# Designing a nanobody against a HicA family toxin

The target is a type II toxin-antitoxin system HicA family toxin.

Target sequence: MRTRPATPAEVDSWLTVLQQRGHLHHAQSGPDNTWTVQRERHSRPWTLHHPVLAMDWIEELVREIQQENPETRR

Starting nanobody, numbered sequentially along the chain: QVQLVESGGGLVQPGGSLRLSCVASGFTDDYDYLYLMGWFRQAPGKEREGLSRITSPDSGVTSYSDSVKGRFTISRDNAKNTVYLQMNSLKPEDTAVYYCARALGVSWDPSDVDYWGQGTQVTVSS

The predicted pose of the binder on its target:
Amino acid sequence: MRTRPATPAEVDSWLTVLQQRGHLHHAQSGPDNTWTVQRERHSRPWTLHHPVLAMDWIEELVREIQQENPETRR
Amino acid sequence: QVQLVESGGGLVQPGGSLRLSCVASGFTDDYDYLYLMGWFRQAPGKEREGLSRITSPDSGVTSYSDSVKGRFTISRDNAKNTVYLQMNSLKPEDTAVYYCARALGVSWDPSDVDYWGQGTQVTVSS
């Protein structure tokens, strides 16, 4: 039917790439499948719980980046 | 023009191997890292099923469905804009049309796929 739910490694990969590309100020993995993320230098840090919820958050960011840069879909 | 082109399908005996290729062209490089690439398959009378995906060229993290884990390996050649699926220990149940896919980096559900290849037939039969 569908592939397996997101893994911690996939979350780590996405956050690393998004940070390297300048879409996040900070991202860090924590214990028990948590991640602390910060969009901008002045934003409050936010803790994401479980890979599924972390991927939901990442999805929103990725869609936002895509909408701000619609030429990338061509 | 955005395109995904699969190759490498065919007829093989149970226990055999095949290597599928998917060449991607026409995508801009600026935001390629936002997309997953990978493979689905569809057997006659069944729903299209996600098999494997690989993240951006920079990291290359892979994921597999339980049905193929340990037997199939996804990989990527960034210089050729090509994604591969190495299929080992093939079974008759693997008979299907295999599709390359590209999706904005989220769920690996057929309804969320942005681009499909044309499909390549794999038949595993004595």

All structures and binding effects described here are computed predictions, not measurements.

## Y33D+Y115V

The binder's Tyr33, in CDR1, rests against target Val17, Arg21 and His23 and hydrogen-bonds to that histidine, while its Tyr115, in CDR3, has no lasting contact. What does Y33D+Y115V do?

Result: The variant scores below the starting design, which remains the parent sequence for further swaps. No reliable binding pose emerges. Losing the ring and hydrogen bond of Tyr33 is the likelier cause, although the swaps are not separated.

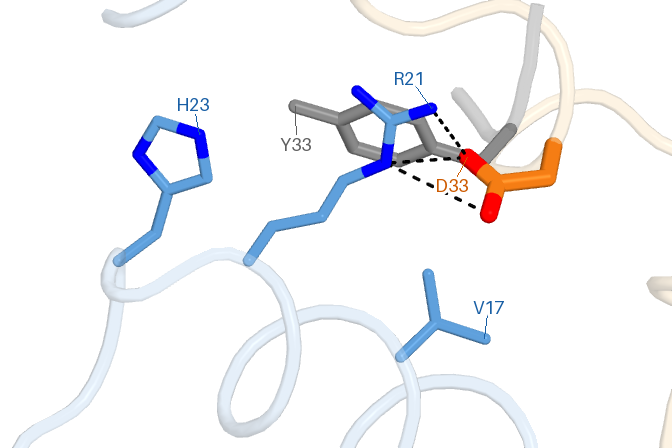
Y33D beside target Val17, Arg21 and His23, with the old side chain gray, the new one orange and target residues blue. These views use one predicted model apiece and draw its polar contacts as dashes; the text counts only contacts that most of the models share.

## W108F+D109S

In CDR3, Trp108 touches target Thr3, and Asp109 forms a salt bridge with target Arg2. How does the binder fare with the smaller side chains of W108F+D109S?

Result: The pair is predicted to be tolerated, but brings no gain and is not kept. Neither new residue holds a steady contact, which suggests that these links to the target's N-terminal loop contribute little.

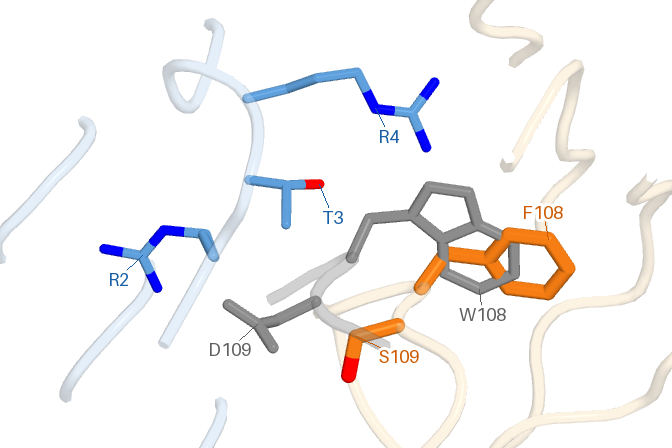
W108F+D109S near target Arg2, Thr3 and Arg4.

## R53F+L104M

Arg53 in CDR2 makes a salt bridge with target Glu10 and a hydrogen bond to the backbone of target Arg4. Leu104 in CDR3 lies against target Val62, Arg63 and Gln66. What follows from R53F+L104M?

Result: Predicted affinity falls, and the parent sequence stays. The variant cannot be placed with confidence. Phenylalanine cannot supply arginine's charge, and flexible methionine may fit the helix less well than leucine, so either swap could be responsible.

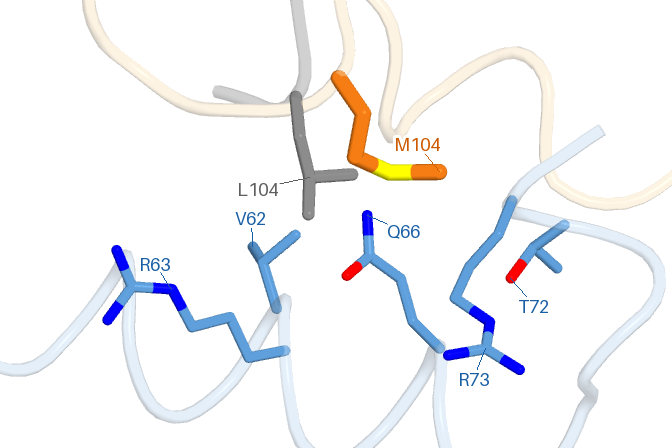
L104M with target Val62, Arg63 and Gln66.

## Y33L+L36I

The binder's Tyr33 meets target Val17, Arg21 and His23, and its CDR1 neighbour Leu36 touches target Trp14. What happens with Y33L+L36I?

Result: These swaps are expected to hurt and are dropped. The new contacts are uncertain, but leucine cannot hydrogen-bond to target His23 as tyrosine does, so hydrophobicity alone may not suffice. The altered branching at binder position 36 could also matter.

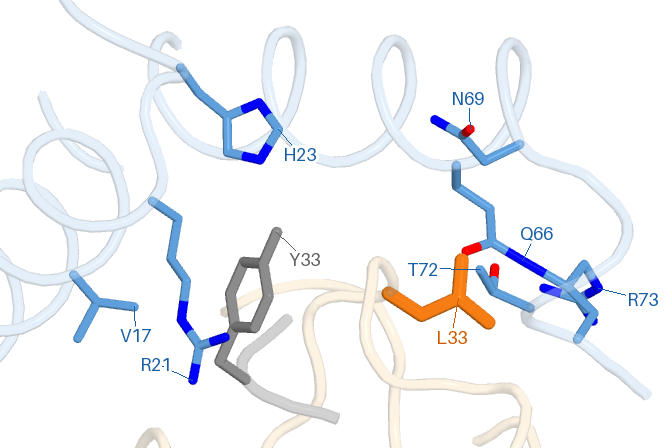
Y33L laid onto the parent's pose, with target residues including Val17, Arg21 and His23.

## Y35P+S59Y

Tyr35 in CDR1 only grazes target Trp14, Gln66 and Arg73, while Ser59 in CDR2 hydrogen-bonds to target Ser13. How does Y35P+S59Y compare with the parent sequence?

Result: It scores below the parent and is set aside, with no dependable pose. Proline may distort the CDR1 backbone, or tyrosine may be too bulky for the serine's place against the target helix.

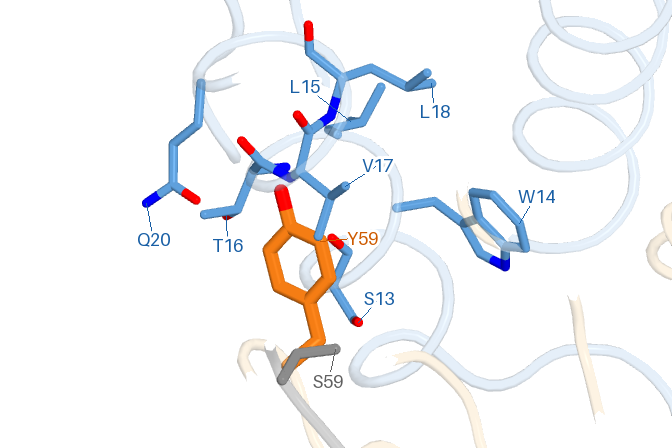
S59Y overlaid on the parent's pose, near target Ser13, Trp14 and Val17.

## Y35F

What if the binder's Tyr35, with its glancing contacts to target Trp14, Gln66 and Arg73, loses just its hydroxyl through Y35F?

Result: Predicted affinity is essentially unchanged, and the parent sequence is retained. Phe35 brushes target Thr72, and the salt bridge between binder Asp109 and target Arg2 disappears. Both the hydroxyl and that bridge appear dispensable.

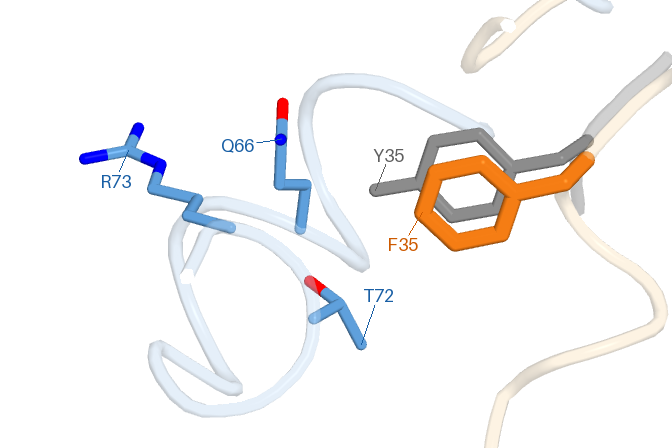
Y35F with target Gln66, Thr72 and Arg73.

## D58Y+S59I

In CDR2, Asp58 forms a salt bridge with target Arg21, and Ser59 hydrogen-bonds to target Ser13. What comes of installing larger, more hydrophobic residues with D58Y+S59I?

Result: The modelled interface improves, and this variant becomes the parent sequence. Ile59 settles against target Trp14 and Val17, whereas Tyr58 only skims target Val17 and Arg21. Covering that nonpolar patch of helix plausibly outweighs the lost polar bonds.

Other contacts shift too. Binder Asp112 gains a salt bridge with target Arg63 but approaches the like-charged target Glu59. Binder Leu36 leaves target Trp14, and binder Val61 leaves target Ala9 and Ser13.

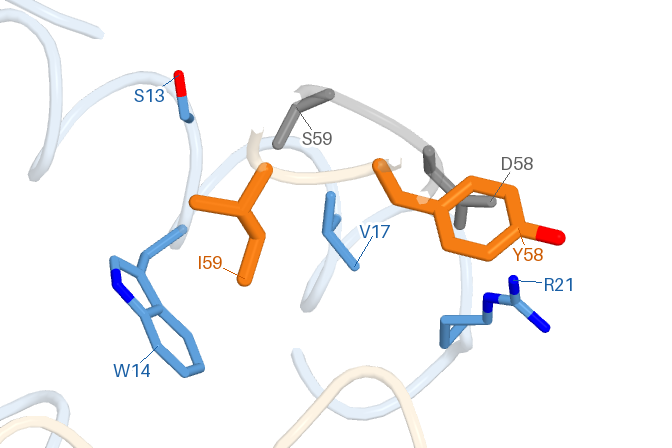
D58Y+S59I beside target Ser13, Trp14, Val17 and Arg21.

## Y58D+D109S

The binder's Tyr58 lightly touches target Val17 and Arg21, and its Asp109 now only just reaches target Arg2. What is the effect of Y58D+D109S, which restores the original aspartate at position 58?

Result: The variant scores about level with the parent sequence and is not adopted. Asp58 regains its salt bridge with target Arg21 and contacts target Val17, Ser109 has no steady partner, and binder Tyr35 gains a hydrogen bond to target Gln66. This points to Ile59 as the source of the preceding gain, though the accompanying D109S prevents a clean comparison.

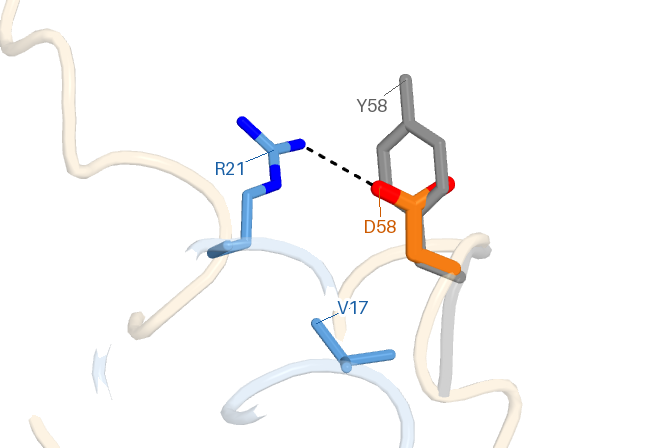
Y58D with target Val17 and Arg21.

## D30W+L104T

Asp30 in CDR1 has no regular partner on the target, while binder Leu104 sits on target Val62, Arg63 and Gln66. Where does D30W+L104T leave the design?

Result: Predicted affinity falls sharply, so the parent sequence stands. No convincing pose is found. Threonine is probably too short and polar to cover the helix as leucine does, though the bulky new tryptophan may share the blame.

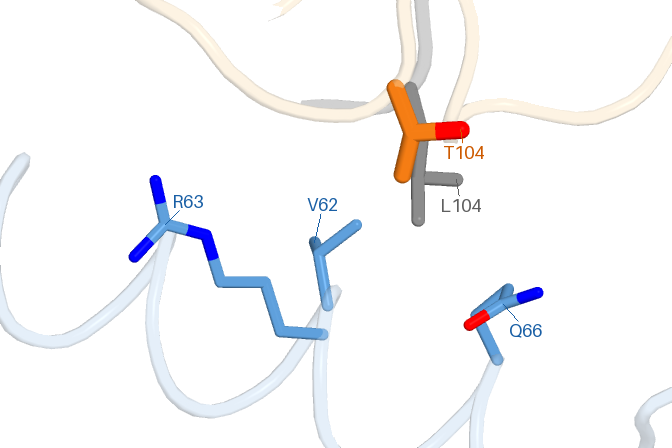
L104T laid onto the parent's pose, beside target Val62, Arg63 and Gln66.

## Y31W+R53K

Tyr31 in CDR1 lies against target His23, Ile65 and Asn69. Binder Arg53 now touches target Pro5 and still pairs with target Glu10. How does Y31W+R53K, which keeps an aromatic ring and a positive charge, perform?

Result: The pair is predicted to be damaging and is discarded. Its pose is unresolved. Tryptophan may be too wide for the site, or lysine may lack the reach and bonding geometry of arginine.

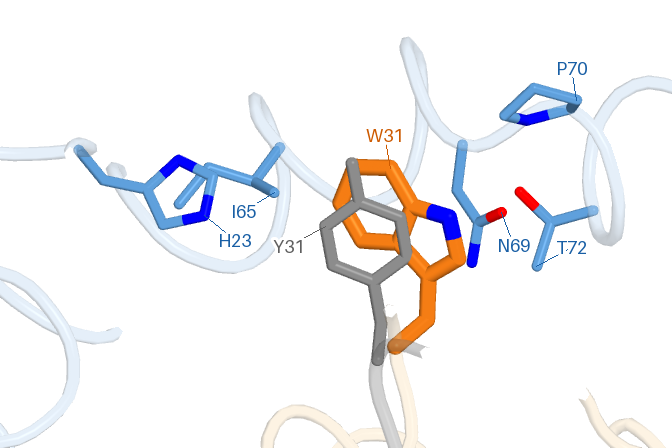
Y31W among target His23, Ile65, Asn69, Pro70 and Thr72.

## Y31N

What happens when Y31N alone puts a small amide in place of the binder ring that contacts target His23, Ile65 and Asn69?

Result: The modelled interface deteriorates, and Tyr31 stays. Binder Asn31 and Tyr35 both form hydrogen bonds to target Gln66, but the ring's packing is gone. The new polar bonds apparently do not repay the loss of that broad contact.

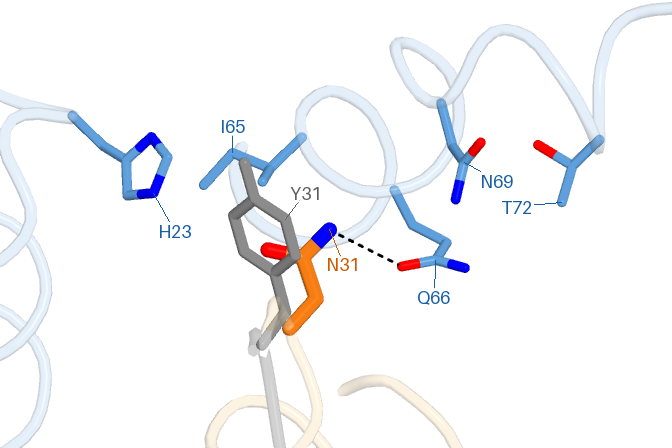
Y31N with target His23, Ile65, Gln66 and Asn69.

## T28Q+L34V

Within CDR1, Thr28 makes no persistent contact, and Leu34 nestles against target Val62 and Ile65. What does T28Q+L34V bring?

Result: The variant scores far below the parent sequence and is not carried forward. It has no trustworthy pose. Valine, one carbon shorter than leucine, may fail to reach the two hydrophobic target residues, although an effect of T28Q cannot be excluded.

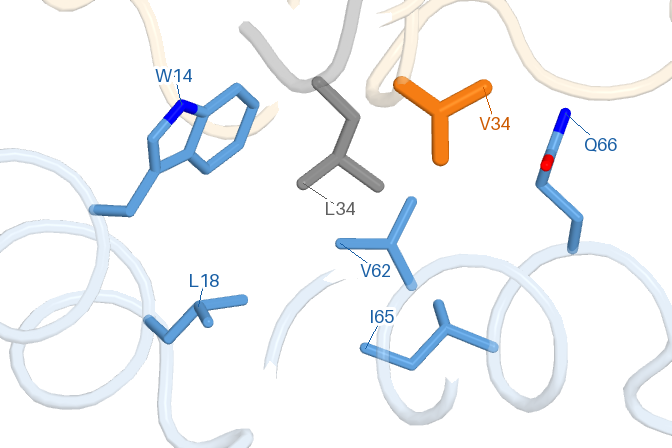
L34V near target Trp14, Leu18, Val62 and Ile65.

## T28E+L104H

T28E+L104H adds a charge at binder Thr28, which has no steady contact, and an imidazole ring where binder Leu104 meets target Val62, Arg63 and Gln66. How does the design respond?

Result: The swaps are expected to hurt badly, and neither is kept. The binder's placement is uncertain. Flat, polar histidine is plausibly a poor match for target Val62 and the nonpolar stems of its neighbours, but the added glutamate could contribute.

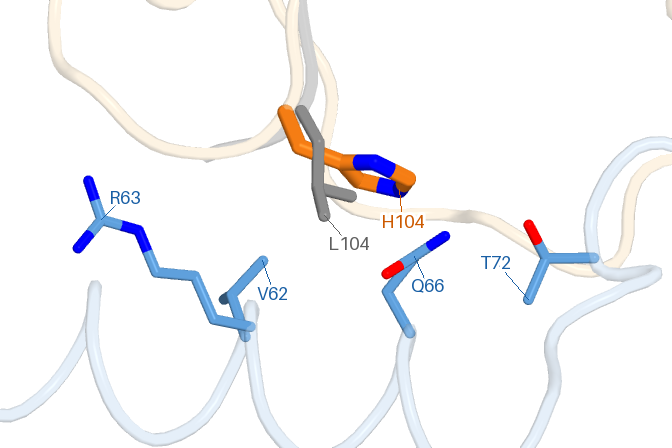
L104H superimposed on the parent's pose, with target Val62, Arg63, Gln66 and Thr72.

## F27S+L34V

Phe27 in CDR1 does not consistently touch the target, whereas binder Leu34 contacts target Val62 and Ile65. What is predicted for F27S+L34V?

Result: This pair is predicted to be severely damaging, leaving the parent sequence in place. No clear pose emerges. Two large losses now share L34V, which strengthens the case for leucine, although removing Phe27 might also unsettle the loop.

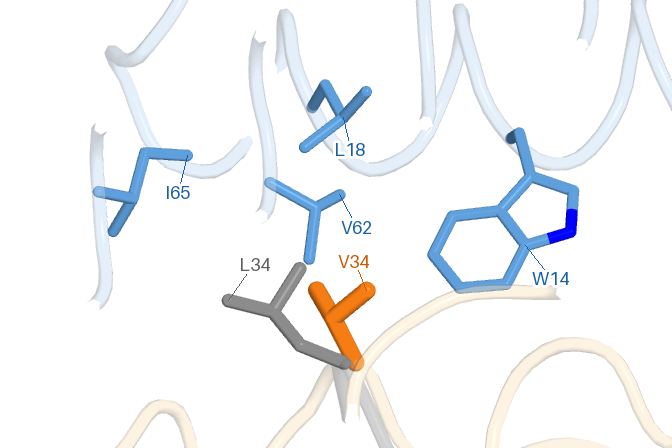
L34V laid onto the parent's pose, near target Trp14, Leu18, Val62 and Ile65.

## F27Y+L104N

What about F27Y+L104N, which adds a hydroxyl to the binder's Phe27, outside the steady contacts, and replaces its Leu104 with an amide facing target Val62, Arg63 and Gln66?

Result: Predicted affinity falls steeply, and the variant is dropped. Its contacts cannot be assigned reliably. Asparagine resembles leucine in outline but is polar, so lost hydrophobic packing is a reasonable explanation. Methionine, threonine and histidine here also accompanied losses, though always alongside a second swap.

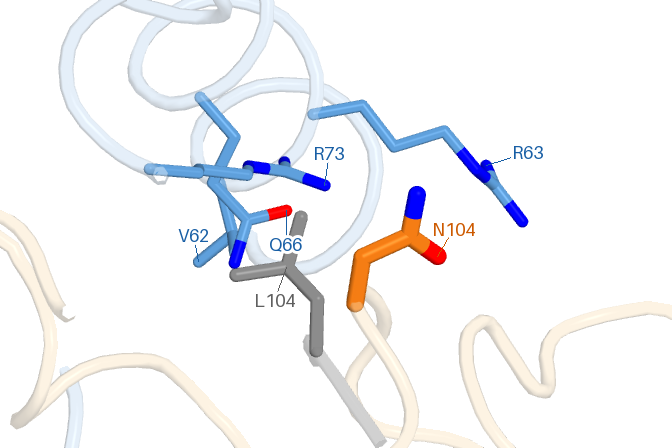
L104N beside target Val62, Arg63, Gln66 and Arg73.

## V61Y

In the parent sequence, Val61 of CDR2 leans on target Glu10. What does the much larger side chain of V61Y do?

Result: The swap is predicted to be advantageous and joins the parent sequence. Tyr61 lies across target Ala9, Glu10 and Ser13 and hydrogen-bonds to the backbone of that alanine. It probably helps by spanning a turn of helix that valine no longer covers and adding a polar anchor.

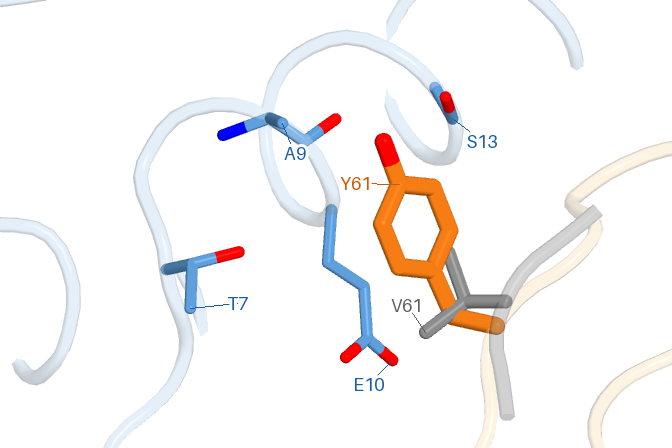
V61Y with target Thr7, Ala9, Glu10 and Ser13.

## Y33F

The binder's Tyr33 still contacts target Val17, Arg21 and His23, with a hydrogen bond to the histidine. What follows when Y33F removes its hydroxyl?

Result: The modelled interface deteriorates greatly, so tyrosine is retained. Phe33 stays against target Val17 and Arg21 but loses target His23, while binder Ile59 gains contact with target Ser13. The hydrogen bond appears crucial, consistent with the losses in variants carrying aspartate or leucine here.

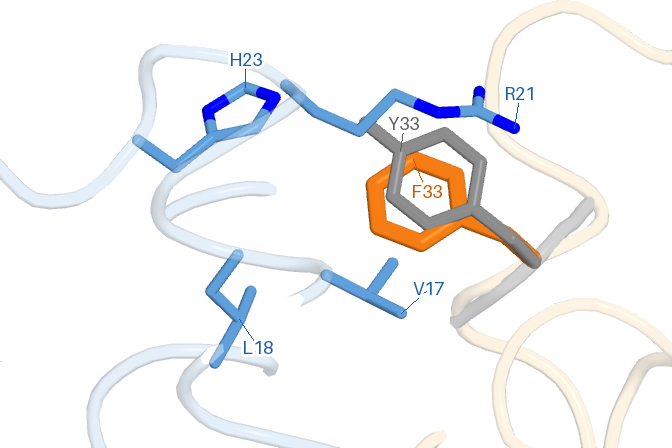
Y33F beside target Val17, Leu18, Arg21 and His23.

## S107R+D109Q

In CDR3, Ser107 makes faint contact with target Arg2, Glu59 and Arg63, and Asp109 grazes target Met1 and Arg2. What is the effect of making this loop more positive with S107R+D109Q?

Result: Predicted affinity rises, and both swaps are carried forward. Arg107 forms a salt bridge with target Asp56 and lies along target Glu59, though it also nears the positive target Arg63. Gln109 rests against target Arg2. A better charge match to the acidic stretch of helix is a likely reason, but neither swap is tested alone.

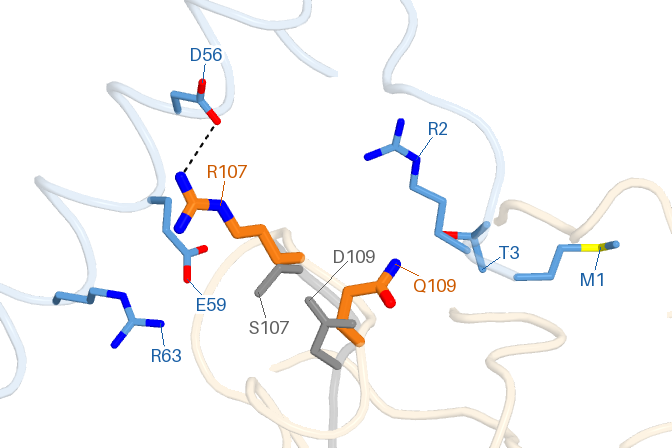
S107R+D109Q with target Met1, Arg2, Asp56, Glu59 and Arg63.

## The final design: D58Y+S59I+V61Y+S107R+D109Q

The best design overall scores far above the starting nanobody, and its interface is predicted with moderate confidence.

Final sequence: QVQLVESGGGLVQPGGSLRLSCVASGFTDDYDYLYLMGWFRQAPGKEREGLSRITSPYIGYTSYSDSVKGRFTISRDNAKNTVYLQMNSLKPEDTAVYYCARALGVRWQPSDVDYWGQGTQVTVSS

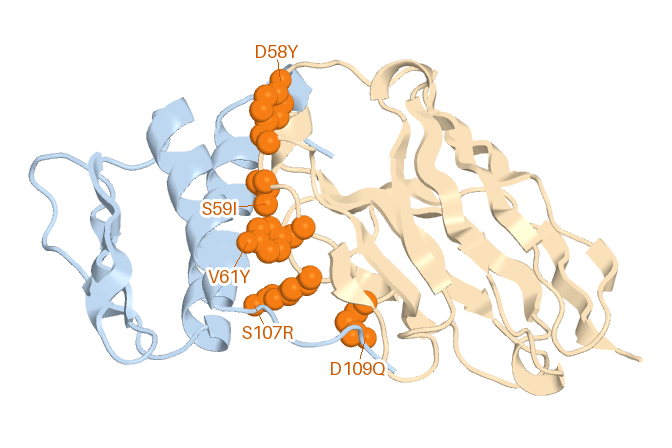
The final complex, with the target pale blue, the binder pale orange and the side chains that differ from the start as orange spheres.

## What does this target want from a binder?

The predictions favor hydrophobic coverage of the target's helices, secured by a few well-placed polar bonds. In CDR1, the clearest preferences are Tyr33, whose hydroxyl reaches target His23, and Tyr31, whose ring covers target His23, Ile65 and Asn69. Paired swaps also support leucines at binder positions 34 and 104, around target Val62, and binder Arg53 opposite target Glu10.

In CDR2, the predictions favor Tyr61 along target Ala9 to Ser13 and, probably, an aliphatic side chain such as Ile59 on target Trp14 and Val17. In CDR3, they favor Arg107 near target Asp56 and Glu59, together with Gln109. Binder positions 35, 58, 108 and 109 each accept at least one alternative with little predicted change.

The changes to avoid are removing the binder's Tyr33 hydroxyl, trading its Tyr31 ring for a small polar group and, on less direct evidence, replacing its Arg53, shortening its Leu34 or making its position 104 polar. Even a conservative swap can carry a large predicted cost when it removes the atom that makes the contact.